# A nanobody against phosphoribosyl-AMP cyclohydrolase

Phosphoribosyl-AMP cyclohydrolase is an enzyme of histidine biosynthesis. Its binding site here comprised a helical stretch from Arg50 to Thr54, the adjoining loop at Gly55 and Leu56, a patch spanning Leu69 to Val77, and a strand from Lys79 to Ile83. Every structure and binding outcome below was computed, and none was measured.

The binder was a 122-residue nanobody, numbered sequentially along its chain, as was the target. Each trial made one change to the running best, initially the starting design.

In that design, binder Ile32 in CDR1 lay against target Thr54, and framework Phe47 met target Ser74 and Gly75. In CDR2, binder Leu52, Leu56 and Met58 gathered around target Leu69, while binder Tyr54 touched target Arg50 and Thr54 and hydrogen-bonded to His58. CDR3 ran along target Gly55, Lys79 and Val80, with binder Asp110 forming a salt bridge to Lys79.

## CDR3 along the Lys79 strand

In trial 1, F98Y was predicted to leave binding unchanged. Binder Phe98 in CDR3 rested against target Leu56 and Lys79. Tyrosine kept both contacts and added a hydrogen bond to the backbone of target Gly55. A hydroxyl must shed water to make such a bond, which may have cancelled the benefit. Phe98 was retained.

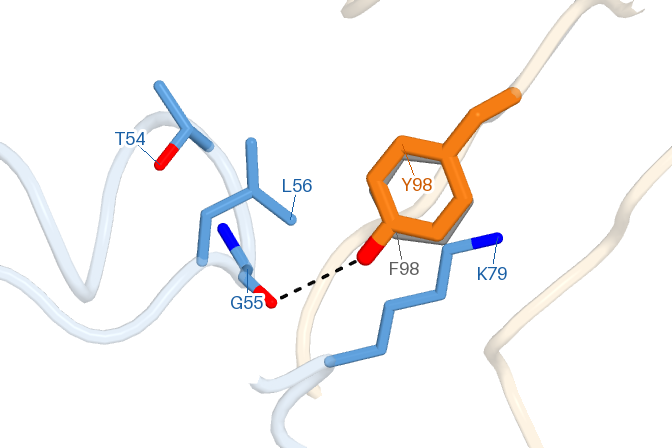
F98Y beside target Gly55, Leu56 and Lys79, with the old side chain in gray, the new one in orange and target residues in blue. Here and below, any dashes link polar atoms that lie close in one sampled model; only those that persist from model to model count as bonds in the text.

With I102L in trial 2, the binder was expected to bind much as before. Ile102 in CDR3 had touched target Gly55, whereas leucine reached the hydrophobic Val80 and Ile83. Binder Asn100 also gained a hydrogen bond to the backbone of target Glu53. However, binder Glu109 came close to the like-charged target Glu97, and binder Tyr54 lost target Thr54. These shifts may have offset one another, and the change was not kept.

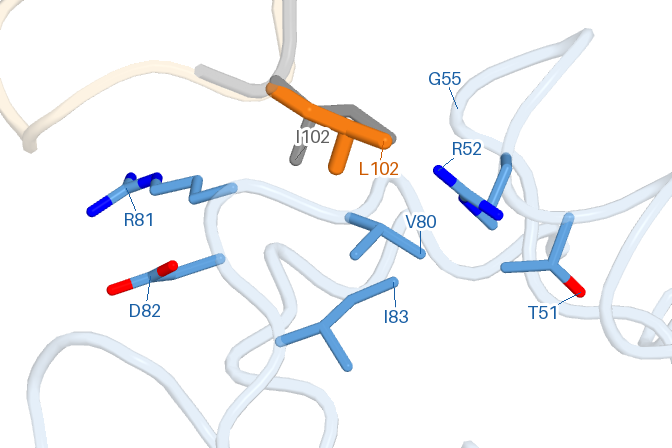
I102L near target Gly55, Val80 and Ile83.

Introduced in trial 3, K103R had no appreciable effect on predicted binding. Lys103 in CDR3 had no lasting contact with the target, and arginine only grazed target Arg52. Binder Pro104 settled against target Gly55, Val80 and Ile83, while binder Ile102 left Gly55. The loop appeared to have traded one arrangement for a comparable one, and the starting design remained the running best.

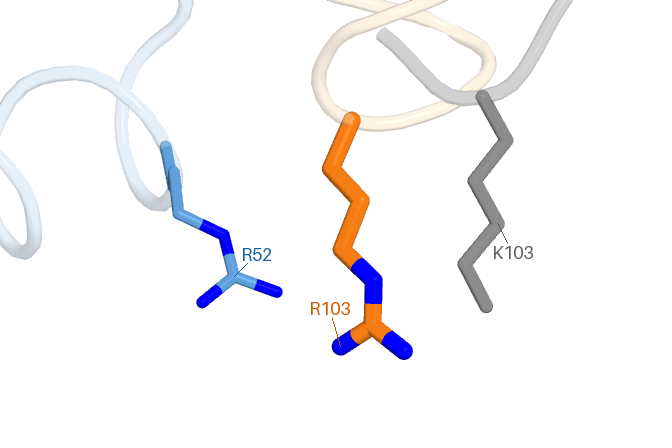
K103R near target Arg52, with the old binder laid onto the new pose.

## The Leu69 patch and the CDR3 loop

Against the running best, the L56V variant of trial 4 lost on predicted affinity. Binder Leu56 in CDR2 had leaned on target Leu69, but valine only brushed Leu69 and Glu72. Valine is shorter and branches nearer the backbone, so it probably could not cover this hydrophobic spot as well. Leucine stayed.

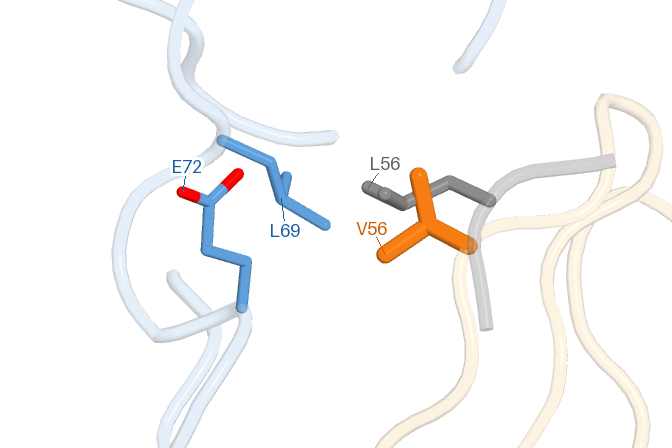
L56V beside target Leu69 and Glu72.

For I102K in trial 5, computed affinity was similar to that of the running best. Lysine gave up the isoleucine's contact with target Gly55 and found no stable partner. As in trial 2, binder Asn100 gained a bond to the backbone of target Glu53, and binder Tyr54 lost target Thr54. Position 102 evidently contributed little in this arrangement of the loop, and the change was set aside.

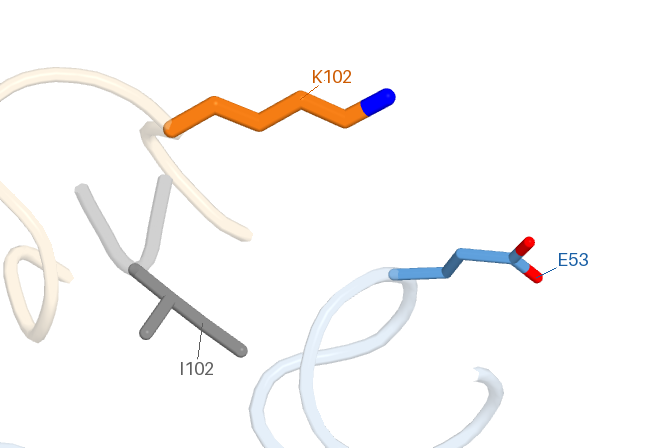
I102K near target Glu53, with the old binder laid onto the new pose.

The N108S variant of trial 6 was expected to keep the affinity of the running best. Asn108 in CDR3 had touched target Lys79 and hydrogen-bonded to the backbone of Lys79 and Val80. The smaller serine preserved only the bond to Val80, and binder Tyr54 again lost target Thr54. The asparagine's additional contacts therefore seemed dispensable, but serine offered no advantage and was not adopted.

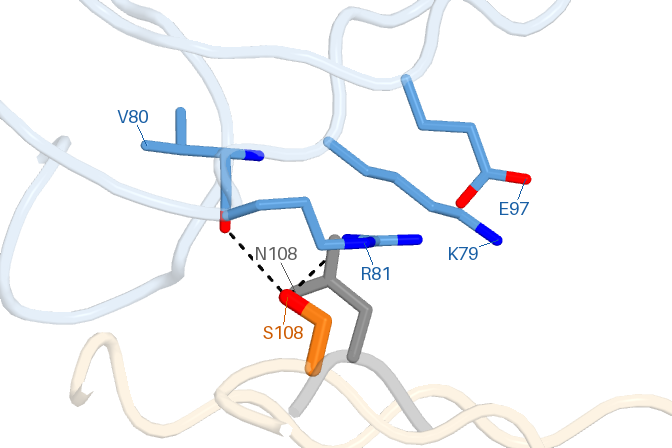
N108S beside target Lys79, Val80, Arg81 and Glu97.

In trial 7, N100D weakened predicted binding. Asn100 in CDR3 had lain against target Gly55 and hydrogen-bonded to the backbone of Val80. Aspartate lost that bond and merely skimmed target Thr54 and Gly55. Although similar in shape, it cannot donate a hydrogen bond to a backbone carbonyl, and its charge is costly to bury. Either could explain the loss, and Asn100 stayed.

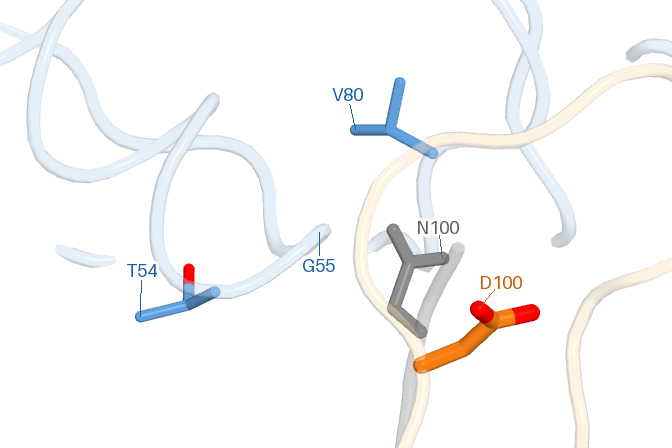
N100D near target Thr54, Gly55 and Val80.

## Around target Thr54 and Gly55

With I32L in trial 8, the binder was expected to bind far less avidly. Ile32 in CDR1 had sat against target Thr54, and with leucine the complex could no longer be modelled reliably. The two residues differ only in where they branch, which suggested a need for a particular shape, either against the target or within CDR1. Without a dependable structure, the cause remained uncertain. The change was rejected.

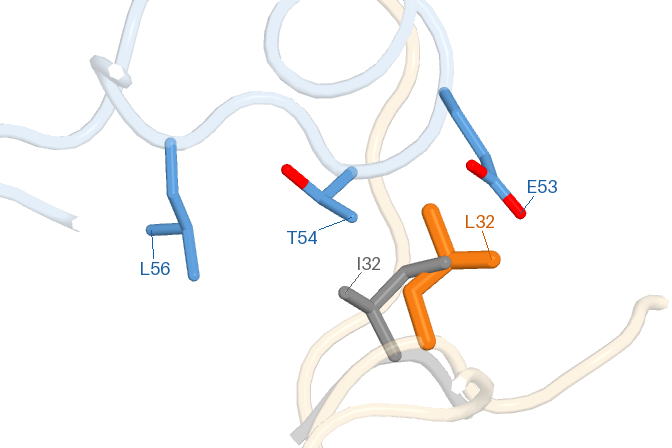
I32L near target Glu53, Thr54 and Leu56.

When introduced in trial 9, V101P improved predicted binding. Val101 in CDR3 had made no consistent target contact, and proline only lightly touched target Gly55 and Val80. Binder Tyr54 even lost its contact with target Arg50 and its hydrogen bond to His58, so these contacts did not explain the gain. Proline restricts the backbone and may have steadied CDR3 in a useful conformation, in which binder Ile102 now met target Arg52, Val80 and Ile83. V101P was carried forward as the new running best.

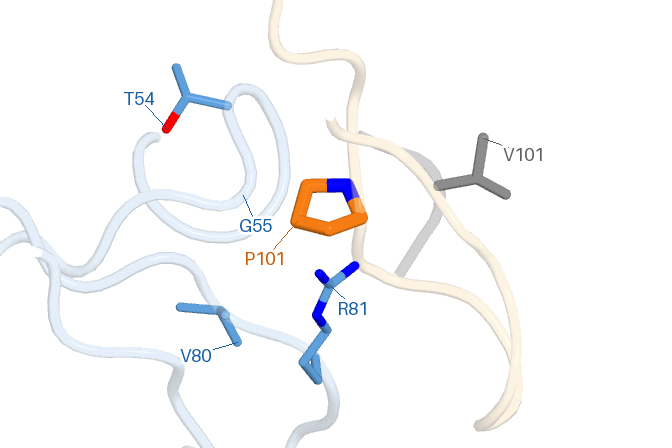
V101P near target Thr54, Gly55, Val80 and Arg81.

Against this running best, the K103R variant of trial 10 lost on computed affinity. Binder Lys103 now grazed target Arg81, while arginine held no regular contact, and binder Tyr54 regained target Arg50. Such small differences did not account for the decline. The same change had been neutral in trial 3, so its effect seemed to depend on the surrounding loop. Lysine was kept.

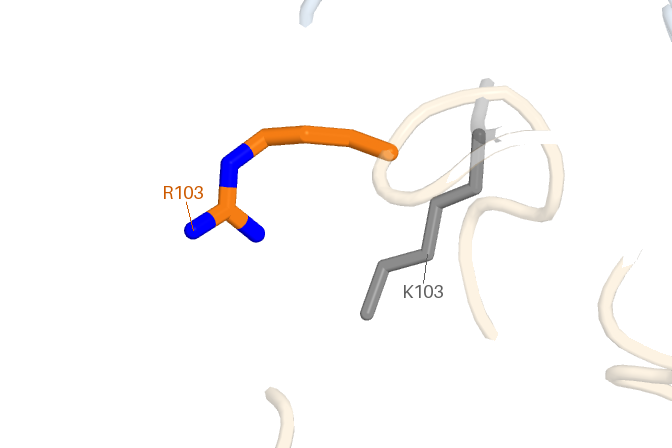
K103R, with the old binder laid onto the new pose and no target residue close enough to be drawn.

For I32E in trial 11, predicted affinity was lower than that of the running best. Glutamate still touched target Thr54, and binder Tyr54 recovered both target Arg50 and the bond to His58, so no lost contact explained the result. A charge with no partner may have been unwelcome there. Like leucine, glutamate also lacks isoleucine's branch next to the backbone. Ile32 remained.

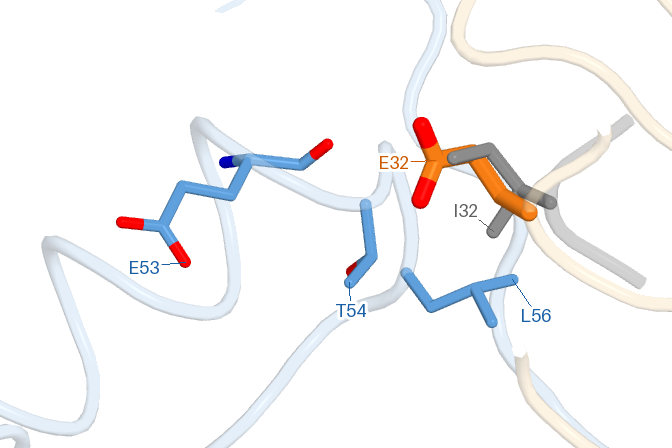
I32E beside target Glu53, Thr54 and Leu56.

The I32L variant of trial 12, now carrying Pro101, was expected to lose a great deal of affinity. Once again, the isoleucine's contact with target Thr54 gave way to a complex that could not be placed with confidence. The repeat suggested that hydrophobicity alone was insufficient at position 32, and the change was discarded.

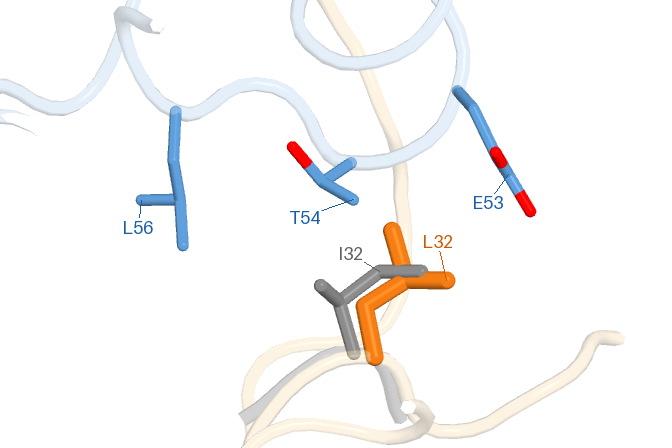
I32L in the Pro101 design, near target Glu53, Thr54 and Leu56.

## The Ile83, Val77 and Lys79 surfaces

In trial 13, I102L strengthened predicted binding. Binder Ile102 had touched target Arg52, Val80 and Ile83. Leucine kept Val80 and Ile83 and exchanged Arg52 for Asp82, bringing all its contacts onto the strand. Because this change had been neutral in trial 2, Pro101 probably positioned the loop so that leucine's shape could pay off. V101P+I102L became the running best.

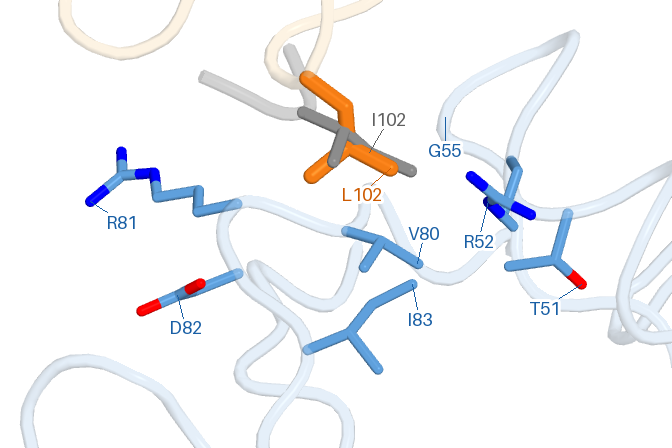
I102L near target Arg52, Val80, Asp82 and Ile83.

With M58N in trial 14, the binder was expected to bind far less avidly. Met58 in CDR2 had stretched across target Leu69, Glu72, Gly75 and Val77. Asparagine still touched Gly75 and hydrogen-bonded to the backbone of Glu72 and Gly75, but it no longer reached Leu69 or Val77. The new polar bonds apparently could not replace that hydrophobic coverage, so methionine stayed.

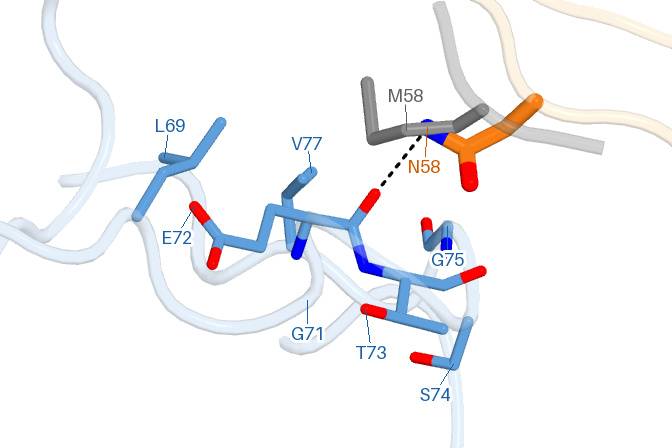
M58N beside target Leu69, Glu72, Gly75 and Val77.

Introduced in trial 15, F98Y impaired predicted binding. Binder Phe98 now contacted target Gly55, Leu56 and Lys79, and tyrosine kept all of them while again hydrogen-bonding to the Gly55 backbone. The contacts alone did not explain the loss. The hydroxyl had brought no benefit in trial 1 and may have been harder to accommodate in the altered loop. Phe98 was kept.

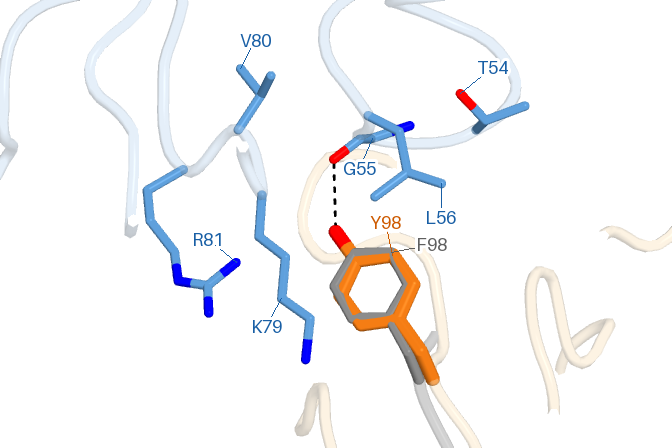
F98Y near target Gly55, Leu56, Lys79 and Val80.

## The resulting complex

The overall best design was V101P+I102L. It was predicted to bind better than the starting design, with moderate confidence in the modelled interface.

Target sequence: MDQSEKSQLENGDVFTPRFDANGLVVGIAMDADSRDVLMVAFMDAEAVARTRETGLAHFHSRSRGRLWLKGETSGHVLKVRDILVDCDQDALVMLVEPQGPACHTGATSCFYRRLVDGKLEPVAG

Starting design: QVQLQESGGGLVQAGGSLRLSCAVSGSKQKIIMMGWYRQAPGKQREFVASILIYGLEMYRDSVKGRFTISRDNAKNTVYLQMNSLKPEDTAVYYCNAFQNVIKPPGSNEDYWGQGTQVTVSS

The predicted pose of the binder on its target:
């Protein structure tokens, strides 16, 4: 990428997601009110397009090789209020209204453990 | 002004069937997701089924294989075919319609019907 392309990517107003070699960008779901990070997964072009078209967070499952709607089996979808794009457009933050626990474990967030002295412990609260 | 009109509830014997309908009127934007929730006395409202504009169907585990959701996009109407009904399915069933305008923050739009009673006798 030359310097003109980099400047347009970082300073321009055109949404041009920079997919990696596998066709993916990082998608971060963040609670729009608490600002807690709820989950992180990958999005391909189809997932990005479906999220924009529906206002519901869609991701790409690397293990299943297909689009998935967060909450498609439980009904606990993530209703998107806003999409923030990082400086080089290879990560998105979706500010969402969760319709139930965001993690398949039943937790509000998938980030329910902290690293302390080389071991995982529950996050208090 | 968006309005939701539910119909099709009633009293049915266990093992019977009912078909719920919900028509959405007054919407200036496409309805992205339509669905059904239910609430039994003394319990919280719970998800039953929903269907997206592109046809993806979602079901609560306890109704999979017994309930079928469908939509008619031309009529902005969602249907819930409820088969093999059990007394545990007794509840007020609420229609929900979701539309989204992401551009301004906080523009998610949810609309709810007044509810229709489903009673399943043993």

Final design: QVQLQESGGGLVQAGGSLRLSCAVSGSKQKIIMMGWYRQAPGKQREFVASILIYGLEMYRDSVKGRFTISRDNAKNTVYLQMNSLKPEDTAVYYCNAFQNPLKPPGSNEDYWGQGTQVTVSS

In this complex, binder Pro101 lay against target Arg81, and binder Asn100 hydrogen-bonded to the backbone of target Arg52, Glu53 and Gly55. Binder Met33 joined Met58 at target Val77, while binder Leu56 and Asn108 were no longer among the principal contacts. Binder Asp110 kept its salt bridge with target Lys79 but sat close to the like-charged Glu97.

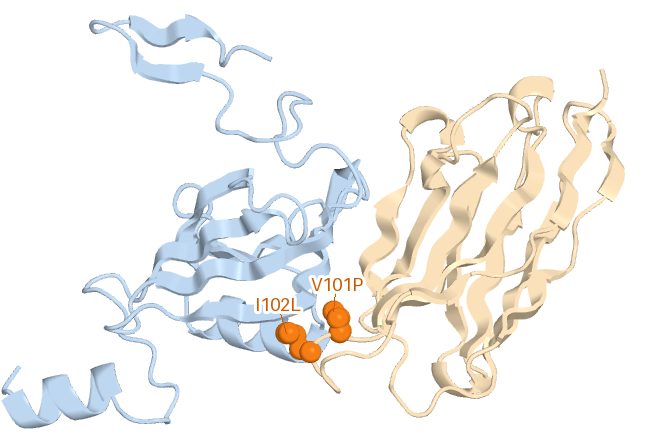
The whole final complex, with the target in pale blue, the binder in pale orange and the side chains that differ from the start as orange spheres.

## What this target wants

The predictions favored hydrophobic side chains with the right reach and shape. Binder position 32 was best as isoleucine against target Thr54, and position 58 as methionine across target Leu69 and Val77. Binder position 56 preferred leucine to valine in the starting design. In CDR3, the predictions favored phenylalanine at 98 against target Leu56 and Lys79, a neutral amide at 100 to bond with the target backbone, and proline at 101 together with leucine at 102 over target Val80 and Ile83. Binder position 108 tolerated serine in the starting design, while the contacts of Phe47 and Asp110 persisted but were never tested.

The changes to avoid, by these predictions, were above all leucine at binder position 32 and asparagine at 58, followed by acidic residues at 32 or 100 and valine at 56. Tyrosine at 98 and arginine at 103 were neutral at best. An added hydrogen bond was no guarantee of better predicted binding, and a CDR3 change that was neutral in one design could help or hurt once its neighbors had changed.